# Side-chain preferences of a minibinder against Synechocystis slr1840

Target, the uncharacterized Synechocystis protein slr1840: MRQILIAPDSFKGTLSAGEVCQIALDVLAPEFDCVAHPLADGGEGTLEAIANNLDGQWQTVRVQGPLPDQTVDACYLWLPQEETAVIEMARASGLPLVPVGEHNPEIATSYGTGELITHAARRGAKQIQLAIGGSATNDAGLGLLMALGWQFLDSQGQSVGWGGQALGKVAEIIPPVLNAFPQVTVLCDVTNPFYGANGAAQVYAPQKGADPAMVQRLDQGLRHFARVVREFDGFEINFPRAGAAGGMGGGVAWALETKIESGFTAIAKLTQLEQAMAGCDLVITGEGCFDHQSPQGKVVGGVLELAKKINKPAIIVAGQCQLSQTVLPNVLKIFSLVGPDMPLEKALQHPQTALKKRLVQVKQYLIQSQN

Starting binder, a helical protein of 109 residues: SDEVEELARAIKYLAKLIKFIARILEERGDKDAADKLKELAERIRDLAEKFEETGNPEYLKQAAELVEEVAELIDEVLEKAEKLGDPRLAKYAELLAKLIEKLAEKLEK

Co-folded model of the target and the binder:
């Protein structure tokens, strides 16, 4: 019996990766031996995709929110067999937690994300996968690091406090009294450096509520902090990806000696995608891609690259995007949900029906191609 | 590969602590001890980075030898902490000793 791996991204705005897998199982499983492997890229739906693949436990912790007078109930995924916690920064320190009129990256703190890390460490985590998208902050991870026991002092020996406004005040860094903290991997696909014209403040602080004067202050704070870090231990914090999440990428890479990985790569490793794919005869992957201008997504691209590496044939099911310019030799066929028999508006209104229709065509194609 | 990354990160963090201890000693006027520890920390970090990049166990062995040299100095650092009246120095020297012992246990396969 041919074994088919179903390894999609979500069809964003319409179907979760898990729902895509279930529809594919319902259509294909009578004729084929199908294995569901829902994926994500480190953004929305990441914890849920991992929970669908691994036996995980949701942990809810009351932590510091992004505003100084705010607490939130934030959850993360504990994977006891893998000794790994998967944490989304946005659940503790995310912009959606801040009322629209109160967006202020000079005040917003990442402290609550550090509290999630501490909780996971006490739970027994040896590894942490930290997704940093959707942050409210421009504090370079100062709040997170303070929650882990780092001290950042001004020239008078006093704490610099929280928020992006604190960065320019740092004169002395005191590392924590470490017990065994878990190995942290940051999930990031943004390439922006720490500061400068393409840095965290200039590019991302406006959407977090910064006006032009605040952007300049935040960028100067990041530059000052980079100098203090260099003086502390010679670390060059202004590297590609360091500007992610208001400088969090740089701050935790420096302080925790972390690795920054693409979200897809980290999730694929954690869920053992390569092992699952090696055990199959064919891979079906896909994404929602209803915007014809969008390039191939990180999940589809990653699945296709892996499939090519280990010589597995692949089929792509996508919302609307023609992928002919990105077709690899191991791609047998591409099926678009949108077409002459399924206009875009109808596919968006009835995404389950549209997907089911194309998966029936995938099934027919596979039956006809069998010898 | 995960073990290589874990060991390298642990050693780089040890180097960070050694530099911090050196900074305390320098602030207290013990420039000779501070310069010695700074030099060891830089060499340890460089070797840990080479180990992480290549996976070559010779770099790990060389870093471990330098870490042992630091461990032999810990008693001197603790004695200096008492003379200088600096409880921070004592606290971080004890932390460093504990982390070195933990590293040594991991290296015993």
């Amino acid at each position: 019996m041919r074994q088919i791996l179903i390894a999609p991204d979500s069809f964003k705005g319409t179907l979760s990766a898990g729902e895509v897998c279930q529809i594919a199982l319902d259509v294909l499983a009578p004729e084929f031996d199908c294995v569901a492997h829902p994926l994500a890229d480190g953004g929305e739906g990441t914890l849920e995709a991992i929970a669908n693949n691994l036996d995980g436990q949701w942990q809810t912790v009351r932590v510091q929110g992004p505003l100084p007078d705010q607490t939130v109930d934030a959850c993360y995924l504990w994977l006891p067999q893998e000794e790994t916690a998967v944490i989304e920064m946005a659940r503790a320190s995310g912009l959606p937690l801040v009322p629209v009129g109160e967006h202020n990256p000079e005040i917003a703190t990442s402290y609550g994300t550090g509290e999630l890390i501490t909780h996971a460490a006490r739970r027994g985590a040896k590894q942490i996968q930290l997704a940093i998208g959707g942050s409210a902050t421009n504090d370079a991870g100062l709040g997170l690091l303070m929650a882990l026991g780092w001290q950042f002092l001004d020239s008078q020996g006093q704490s610099v406090g929280w928020g992006g406004q604190a960065l320019g005040k740092v004169a002395e860094i005191i590392p924590p009294v470490l017990n065994a903290f878990p190995q942290v991997t940051v999930l990031c696909d943004v390439t922006n450096p720490f500061y400068g014209a393409n840095g965290a403040a200039q590019v991302y602080a406006p959407q977090k509520g910064a006006d032009p004067a605040m952007v300049q202050r935040l960028d100067q704070g990041l530059r000052h902090f980079a100098r203090v870090v260099r003086e502390f231990d010679g670390f060059e914090i202004n590297f590609p990806r360091a500007g992610a999440a208001g400088g969090m990428g740089g701050g935790v890479a420096w302080a925790l000696e972390t690795k920054i990985e693409s979200g897809f790569t980290a999730i694929a490793k954690l869920t053992q995608l390569e092992q699952a794919m090696a055990g199959c005869d064919l891979v079906i992957t896909g994404e929602g891609c209803f915007d014809h201008q969008s390039p191939q997504g990180k999940v589809v691209g990653g699945v296709l690259e892996l499939a090519k590496k280990i010589n597995k044939p692949a089929i792509i099911v996508a919302g609307q995007c023609q992928l002919s310019q990105t077709v690899l030799p191991n791609v047998l066929k591409i099926f678009s949900l949108v077409g002459p028999d399924m206009p875009l508006e109808k596919a968006l209104q009835h995404p389950q029906t549209a997907l089911k229709k194309r998966l029936v065509q995938v099934k027919q194609y596979l039956i006809q191609s069998q010898n | 590969s995960d073990e290589v990354e874990e060991l390298a990160r642990a050693i780089k963090y040890l180097a960070k602590l050694i530099k911090f201890i050196a900074r305390i000693l320098e602030e207290r006027g013990d420039k000779d001890a501070a310069d010695k520890l700074k030099e060891l920390a830089e060499r340890i970090r460089d070797l840990a980075e080479k180990f992480e990049e290549t996976g070559n166990p010779e770099y790990l062995k060389q870093a471990a030898e330098l870490v042992e040299e630091v461990a032999e100095l810990i008693d001197e650092v603790l004695e200096k902490a008492e003379k200088l009246g600096d409880p921070r120095l004592a606290k971080y020297a004890e932390l460093l000793a504990k982390l070195i012992e933990k590293l040594a246990e991991k290296l015993e396969k």

The target site includes a strand and loop running from Ala171 to Gln183, with a nonpolar stretch at Ile174, Pro175 and Val177. Nearby lie Trp150, Phe232 and the acidic Asp233 and Glu257. Binder helix 1 spans the site, helix 2 adds an arginine, and helix 4 meets the loop. Below, residues numbered up to 109 belong to the binder, and higher numbers to the target.

All structures and outcomes described here are computed predictions, and none has been measured. Each design is built on and compared with the current lead, initially the starting binder.

## Helices 1 and 4 at the target loop

Design 1, p.Glu5Tyr + p.Tyr13Leu, is predicted to be severely damaging. In the starting binder, Glu5 forms a salt bridge with target Lys259, while Tyr13 grazes Trp150, Pro175, Pro176 and Ala255. The variant cannot be placed reliably on the target, so its contacts are unknown. Losing the charge pair, the aromatic ring or both could be responsible.

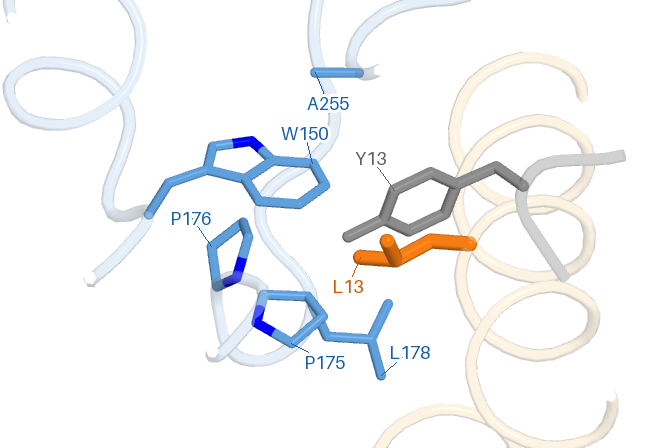
Binder p.Tyr13Leu beside target Trp150, Pro175, Pro176, Leu178 and Ala255, with the old side chain gray, the new one orange and target residues blue. Throughout, dashed lines are the polar contacts of just the one model drawn; the description keeps to bonds found in a majority of the models.

Design 2, p.Arg88Glu + p.Tyr92Phe, is predicted to be strongly advantageous and becomes the current lead. Position 88 gives up its salt bridge with target Glu172 and makes no lasting contact. Phe92 still rests on Val177 but lacks the tyrosine's packing and backbone hydrogen bond with Pro175.

Elsewhere, binder Tyr13 settles against Trp150 and hydrogen-bonds to the Pro176 backbone, and Arg9 meets Phe181, while the Lys12–Glu257 salt bridge and Lys91–Val177 contact disappear. Better seating of helix 1 may outweigh the losses, though neither substitution can be credited alone.

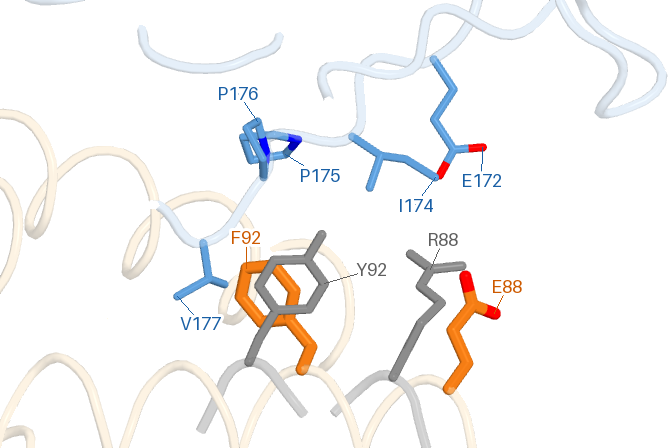
Binder p.Arg88Glu + p.Tyr92Phe with target Glu172, Ile174, Pro175 and Val177.

## Polar partners of helix 1 and the Val177 patch

Design 3 introduces p.Glu6Asn, which is predicted to be tolerated, leaving the lead unchanged. Glu6 only brushes target Gln183, whereas the asparagine amide lies against it and forms a hydrogen bond. Binder Asp2 and Arg9 also gain polar contacts, but Arg9 and Tyr13 lose their packing with Phe181, which may cancel the benefit.

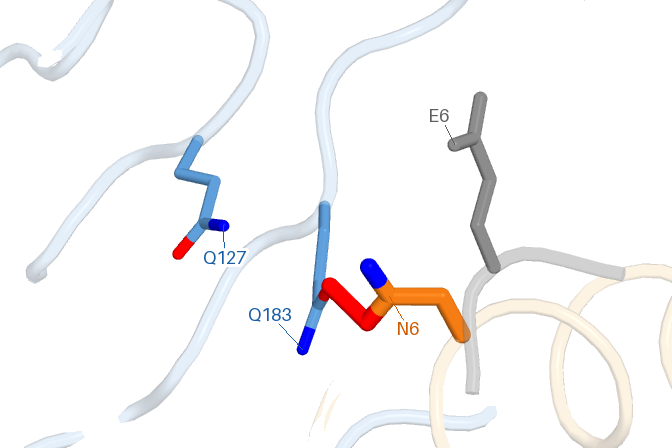
Binder p.Glu6Asn near target Gln127 and Gln183.

In design 4, p.Leu78Ala + p.Leu95Glu is predicted to be neutral and is not retained. Neither residue at position 78 engages the target. Glu95 touches target Val177 as leucine does, plausibly through its methylene groups, with the charge facing solvent.

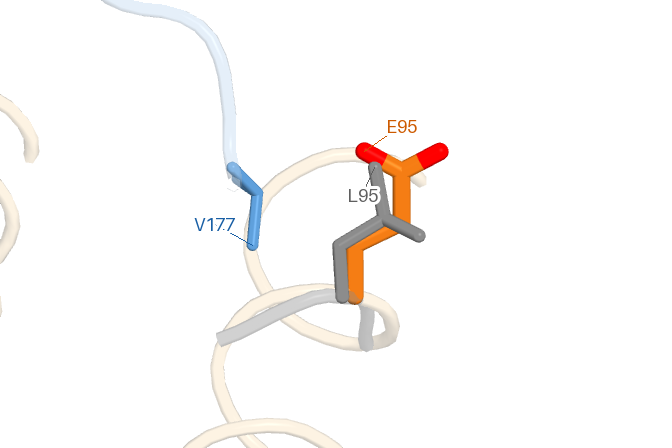
Binder p.Leu95Glu beside target Val177.

Design 5, p.Lys12Asn, is predicted to be severely damaging. In the current lead, Lys12 lies against target Glu257 without a salt bridge; with asparagine, no dependable binding arrangement emerges. The length and positive charge of lysine probably suit this acidic region in a way that a short, neutral amide does not.

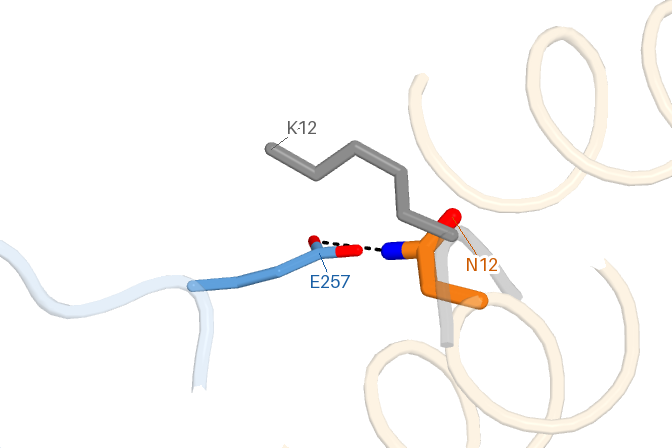
Binder p.Lys12Asn with target Glu257.

Design 6 combines p.Leu78Ala + p.Phe92Trp + p.Leu95Glu and is predicted to be tolerated, without displacing the lead. The larger Trp92 covers target Pro175 as well as Val177, Glu95 keeps the Val177 contact, and Ala78 stays off the interface. Binder Arg23 gains a salt bridge with Glu172, but packing with Phe181 and between Leu99 and Val177 is lost. The set appears to redistribute contacts without net benefit.

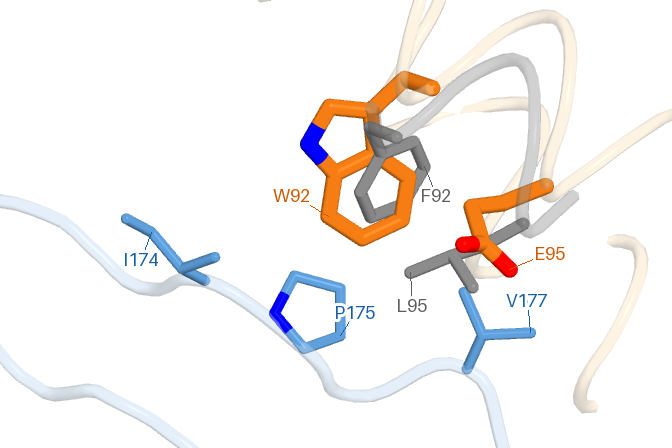
Binder p.Phe92Trp + p.Leu95Glu with target Ile174, Pro175 and Val177.

## The edges at Asp233 and Asn179

For design 7, p.Lys19Phe + p.Lys38Arg is predicted to be slightly advantageous, and both substitutions enter the current lead. Phe19 stays against target Asp233 but cannot donate the lysine's hydrogen bond to its backbone. Binder Arg45 takes over that bond and releases Glu257, which again pairs with Lys12, while Arg9 gains a hydrogen bond to Gln183. This rearrangement may explain the small gain. Position 38 has no persistent target contact, but its effect is not separated from that of Phe19.

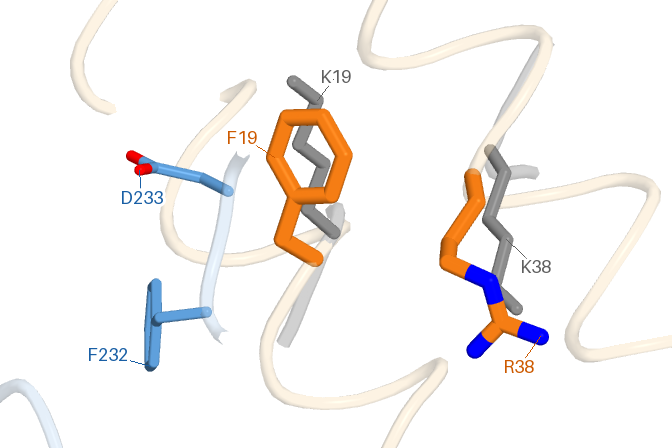
Binder p.Lys19Phe + p.Lys38Arg with target Phe232 and Asp233.

Design 8, p.Lys80Leu + p.Lys102Glu, is predicted to be neutral, so the lead stands. Position 80 remains off the interface, and position 102 only skims target Asn179 with either charge. An Arg23–Glu172 salt bridge appears while packing with Phe181 is lost. Both substituted positions seem peripheral.

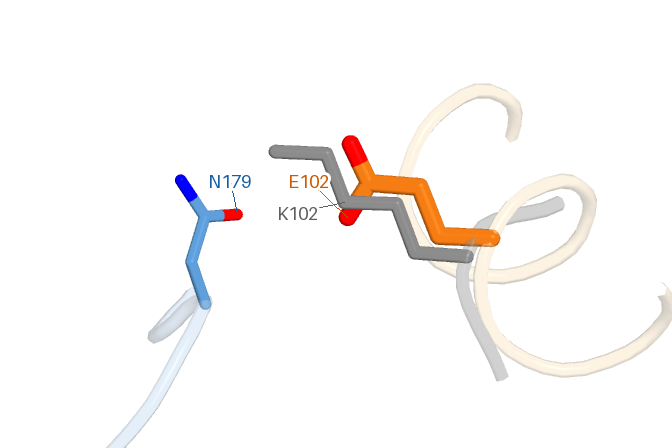
Binder p.Lys102Glu near target Asn179.

## The Glu172 strand and its surroundings

Design 9 carries p.Phe20Trp + p.Leu95Gln, a pair predicted to be tolerated but not carried forward. Trp20 preserves the phenylalanine's contacts with target Ile174, Pro175 and Phe232 and adds a hydrogen bond to the Ile173 backbone. Gln95 still meets Val177. Lost packing with Phe181 and between Leu99 and Asn179 may offset the new bond.

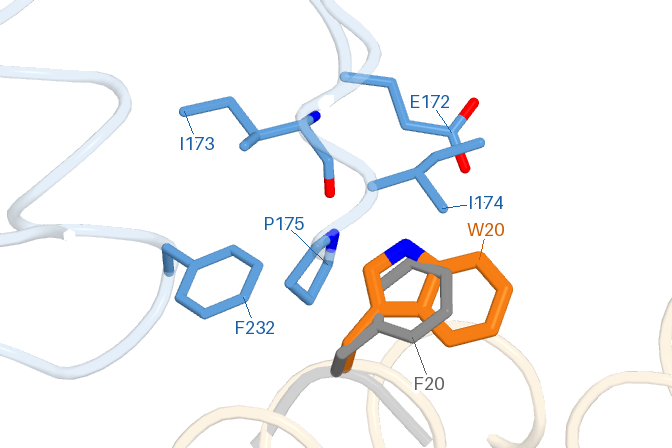
Binder p.Phe20Trp among target Ile173, Ile174, Pro175 and Phe232.

Design 10, p.Phe20Tyr + p.Lys102Glu, is also predicted to be tolerated, with no change of lead. Tyr20 keeps the same nonpolar contacts and hydrogen-bonds to target Glu172, while Glu102 bonds to Asn179. Binder Tyr13, however, loses Leu178 and Phe181. Position 20 appears to accept several aromatic rings, and extra hydrogen bonds bring no evident advantage.

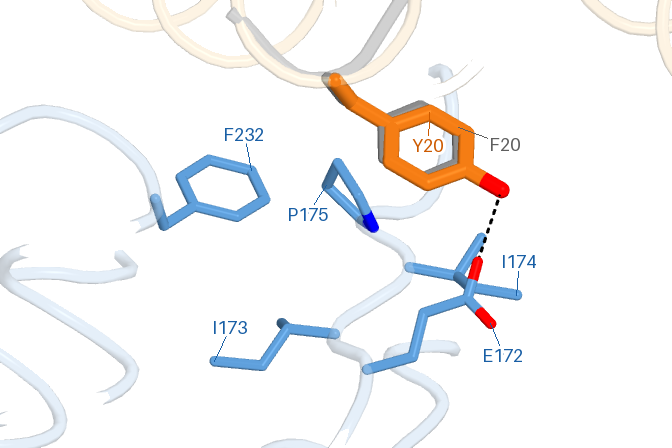
Binder p.Phe20Tyr among target Glu172, Ile174, Pro175 and Phe232.

In design 11, p.Lys12Arg + p.Ile24Tyr + p.Glu42Tyr + p.Glu88Arg is predicted to be damaging. Arg12 keeps the salt bridge with target Glu257 and adds a backbone hydrogen bond. The restored Arg88 pairs with Glu172 and touches Ile174, while both tyrosines make only glancing contact. Meanwhile, binder Glu5 loses its salt bridge with Lys259, and Arg9 its hydrogen bond and packing with Phe181. The start of helix 1 may be less well anchored, but no single substitution can be blamed.

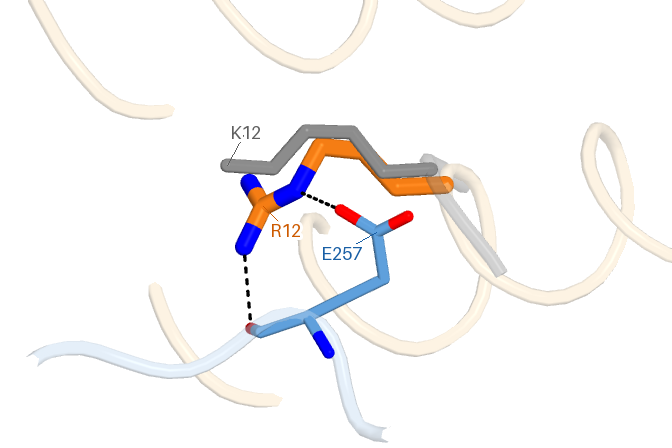
Binder p.Lys12Arg beside target Glu257.

Design 12, p.Arg23Phe, is predicted to be severely damaging. Arg23 scarcely reaches target Ala171, whereas Phe23 presses against Glu172, and the Leu17–Val177 contact and packing with Phe181 are lost. Replacing a positive charge with a nonpolar ring beside a carboxylate is a plausible cause. The Phe181 loss is unlikely to suffice, because tolerated designs share it.

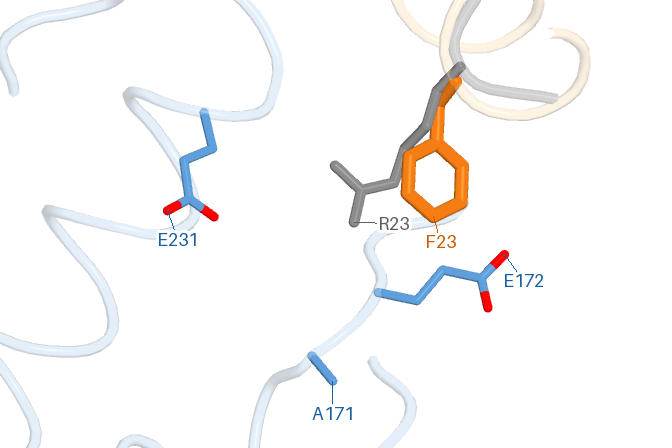
Binder p.Arg23Phe near target Ala171, Glu172 and Glu231.

## The nonpolar centre of the site

Design 13, p.Phe20Tyr + p.Ile24Tyr + p.Leu99Phe + p.Lys106Arg, is predicted to be slightly advantageous and becomes the current lead. Tyr20 retains the contacts with target Ile174, Pro175 and Phe232, and positions 24 and 106 make no sustained contact. Phe99 adds Leu178 to the leucine's contacts with Val177 and Asn179, although Arg9 and Tyr13 lose packing with Phe181. Broader coverage of the loop may account for the gain, but Phe99 is not tested alone.

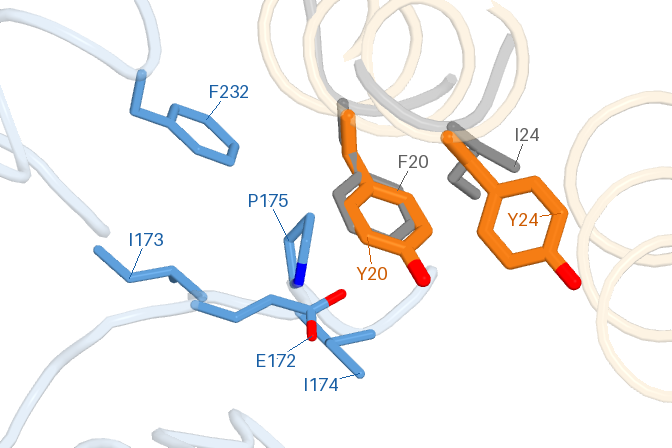
Binder p.Phe20Tyr + p.Ile24Tyr with target Glu172, Ile174, Pro175 and Phe232.

Design 14, p.Lys12Asn + p.Tyr13Trp + p.Leu96Trp, is predicted to be severely damaging. Asn12 trades the salt bridge with target Glu257 for a hydrogen bond. Trp13 keeps Trp150 and meets Pro175, Pro176 and Asn179, but loses Leu178 and the bond to the Pro176 backbone. Position 96 still only grazes Val177, from which binder Leu17 and Phe99 withdraw. Since Asn12 is severely damaging alone in design 5, it could explain the result, leaving the role of the tryptophans uncertain.

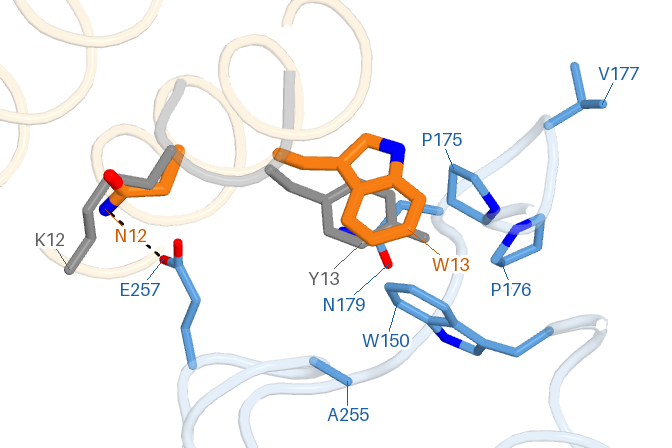
Binder p.Lys12Asn + p.Tyr13Trp with target Trp150, Pro175, Pro176, Asn179 and Glu257.

## The whole interface

Design 13 is the best overall and is predicted to be far better than the start, with a confidently modelled interface. It carries p.Lys19Phe + p.Phe20Tyr + p.Ile24Tyr + p.Lys38Arg + p.Arg88Glu + p.Tyr92Phe + p.Leu99Phe + p.Lys106Arg.

Its sequence: SDEVEELARAIKYLAKLIFYIARYLEERGDKDAADKLRELAERIRDLAEKFEETGNPEYLKQAAELVEEVAELIDEVLEKAEKLGDPELAKFAELLAKFIEKLAERLEK

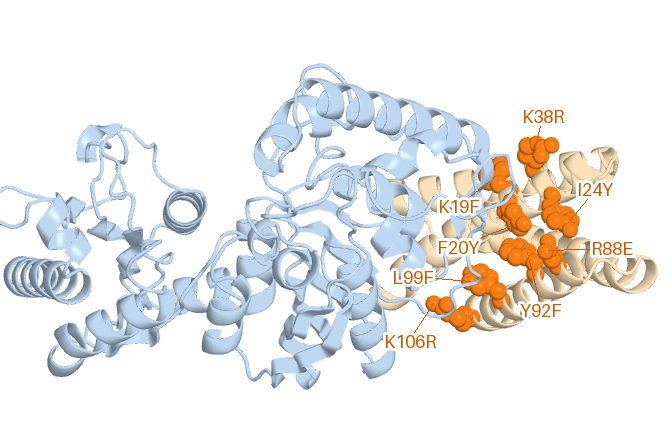
The whole final complex, with the target pale blue, the binder pale orange and side chains that differ from the start as orange spheres.

The predictions favor a binder that covers the target's nonpolar loop and complements the neighbouring charges. On helix 1, Glu5 pairs with target Lys259, Lys12 with Glu257 and Lys16 with Asp233, while Arg9 hydrogen-bonds to Gln183 and the Phe181 backbone. Tyr13 supplies a ring against Trp150 and a bond to the Pro176 backbone. Leu17 and an aromatic residue at position 20 cover Pro175 and its neighbours. Phe19 and helix 2's Arg45 meet Asp233.

On helix 4, the predictions favor Glu88 together with Phe92, the pair giving the largest gain, and Phe99 belongs to a slightly favorable set. Position 95 accepts leucine, glutamate or glutamine against Val177. The clearest things to avoid are asparagine at 12 and phenylalanine at 23, each removing a positive charge near a target glutamate. Replacing Glu5 or Tyr13 is disfavored too, though only tested in combination. Added contacts do not by themselves improve the prediction, particularly when helix 1 loses its anchors.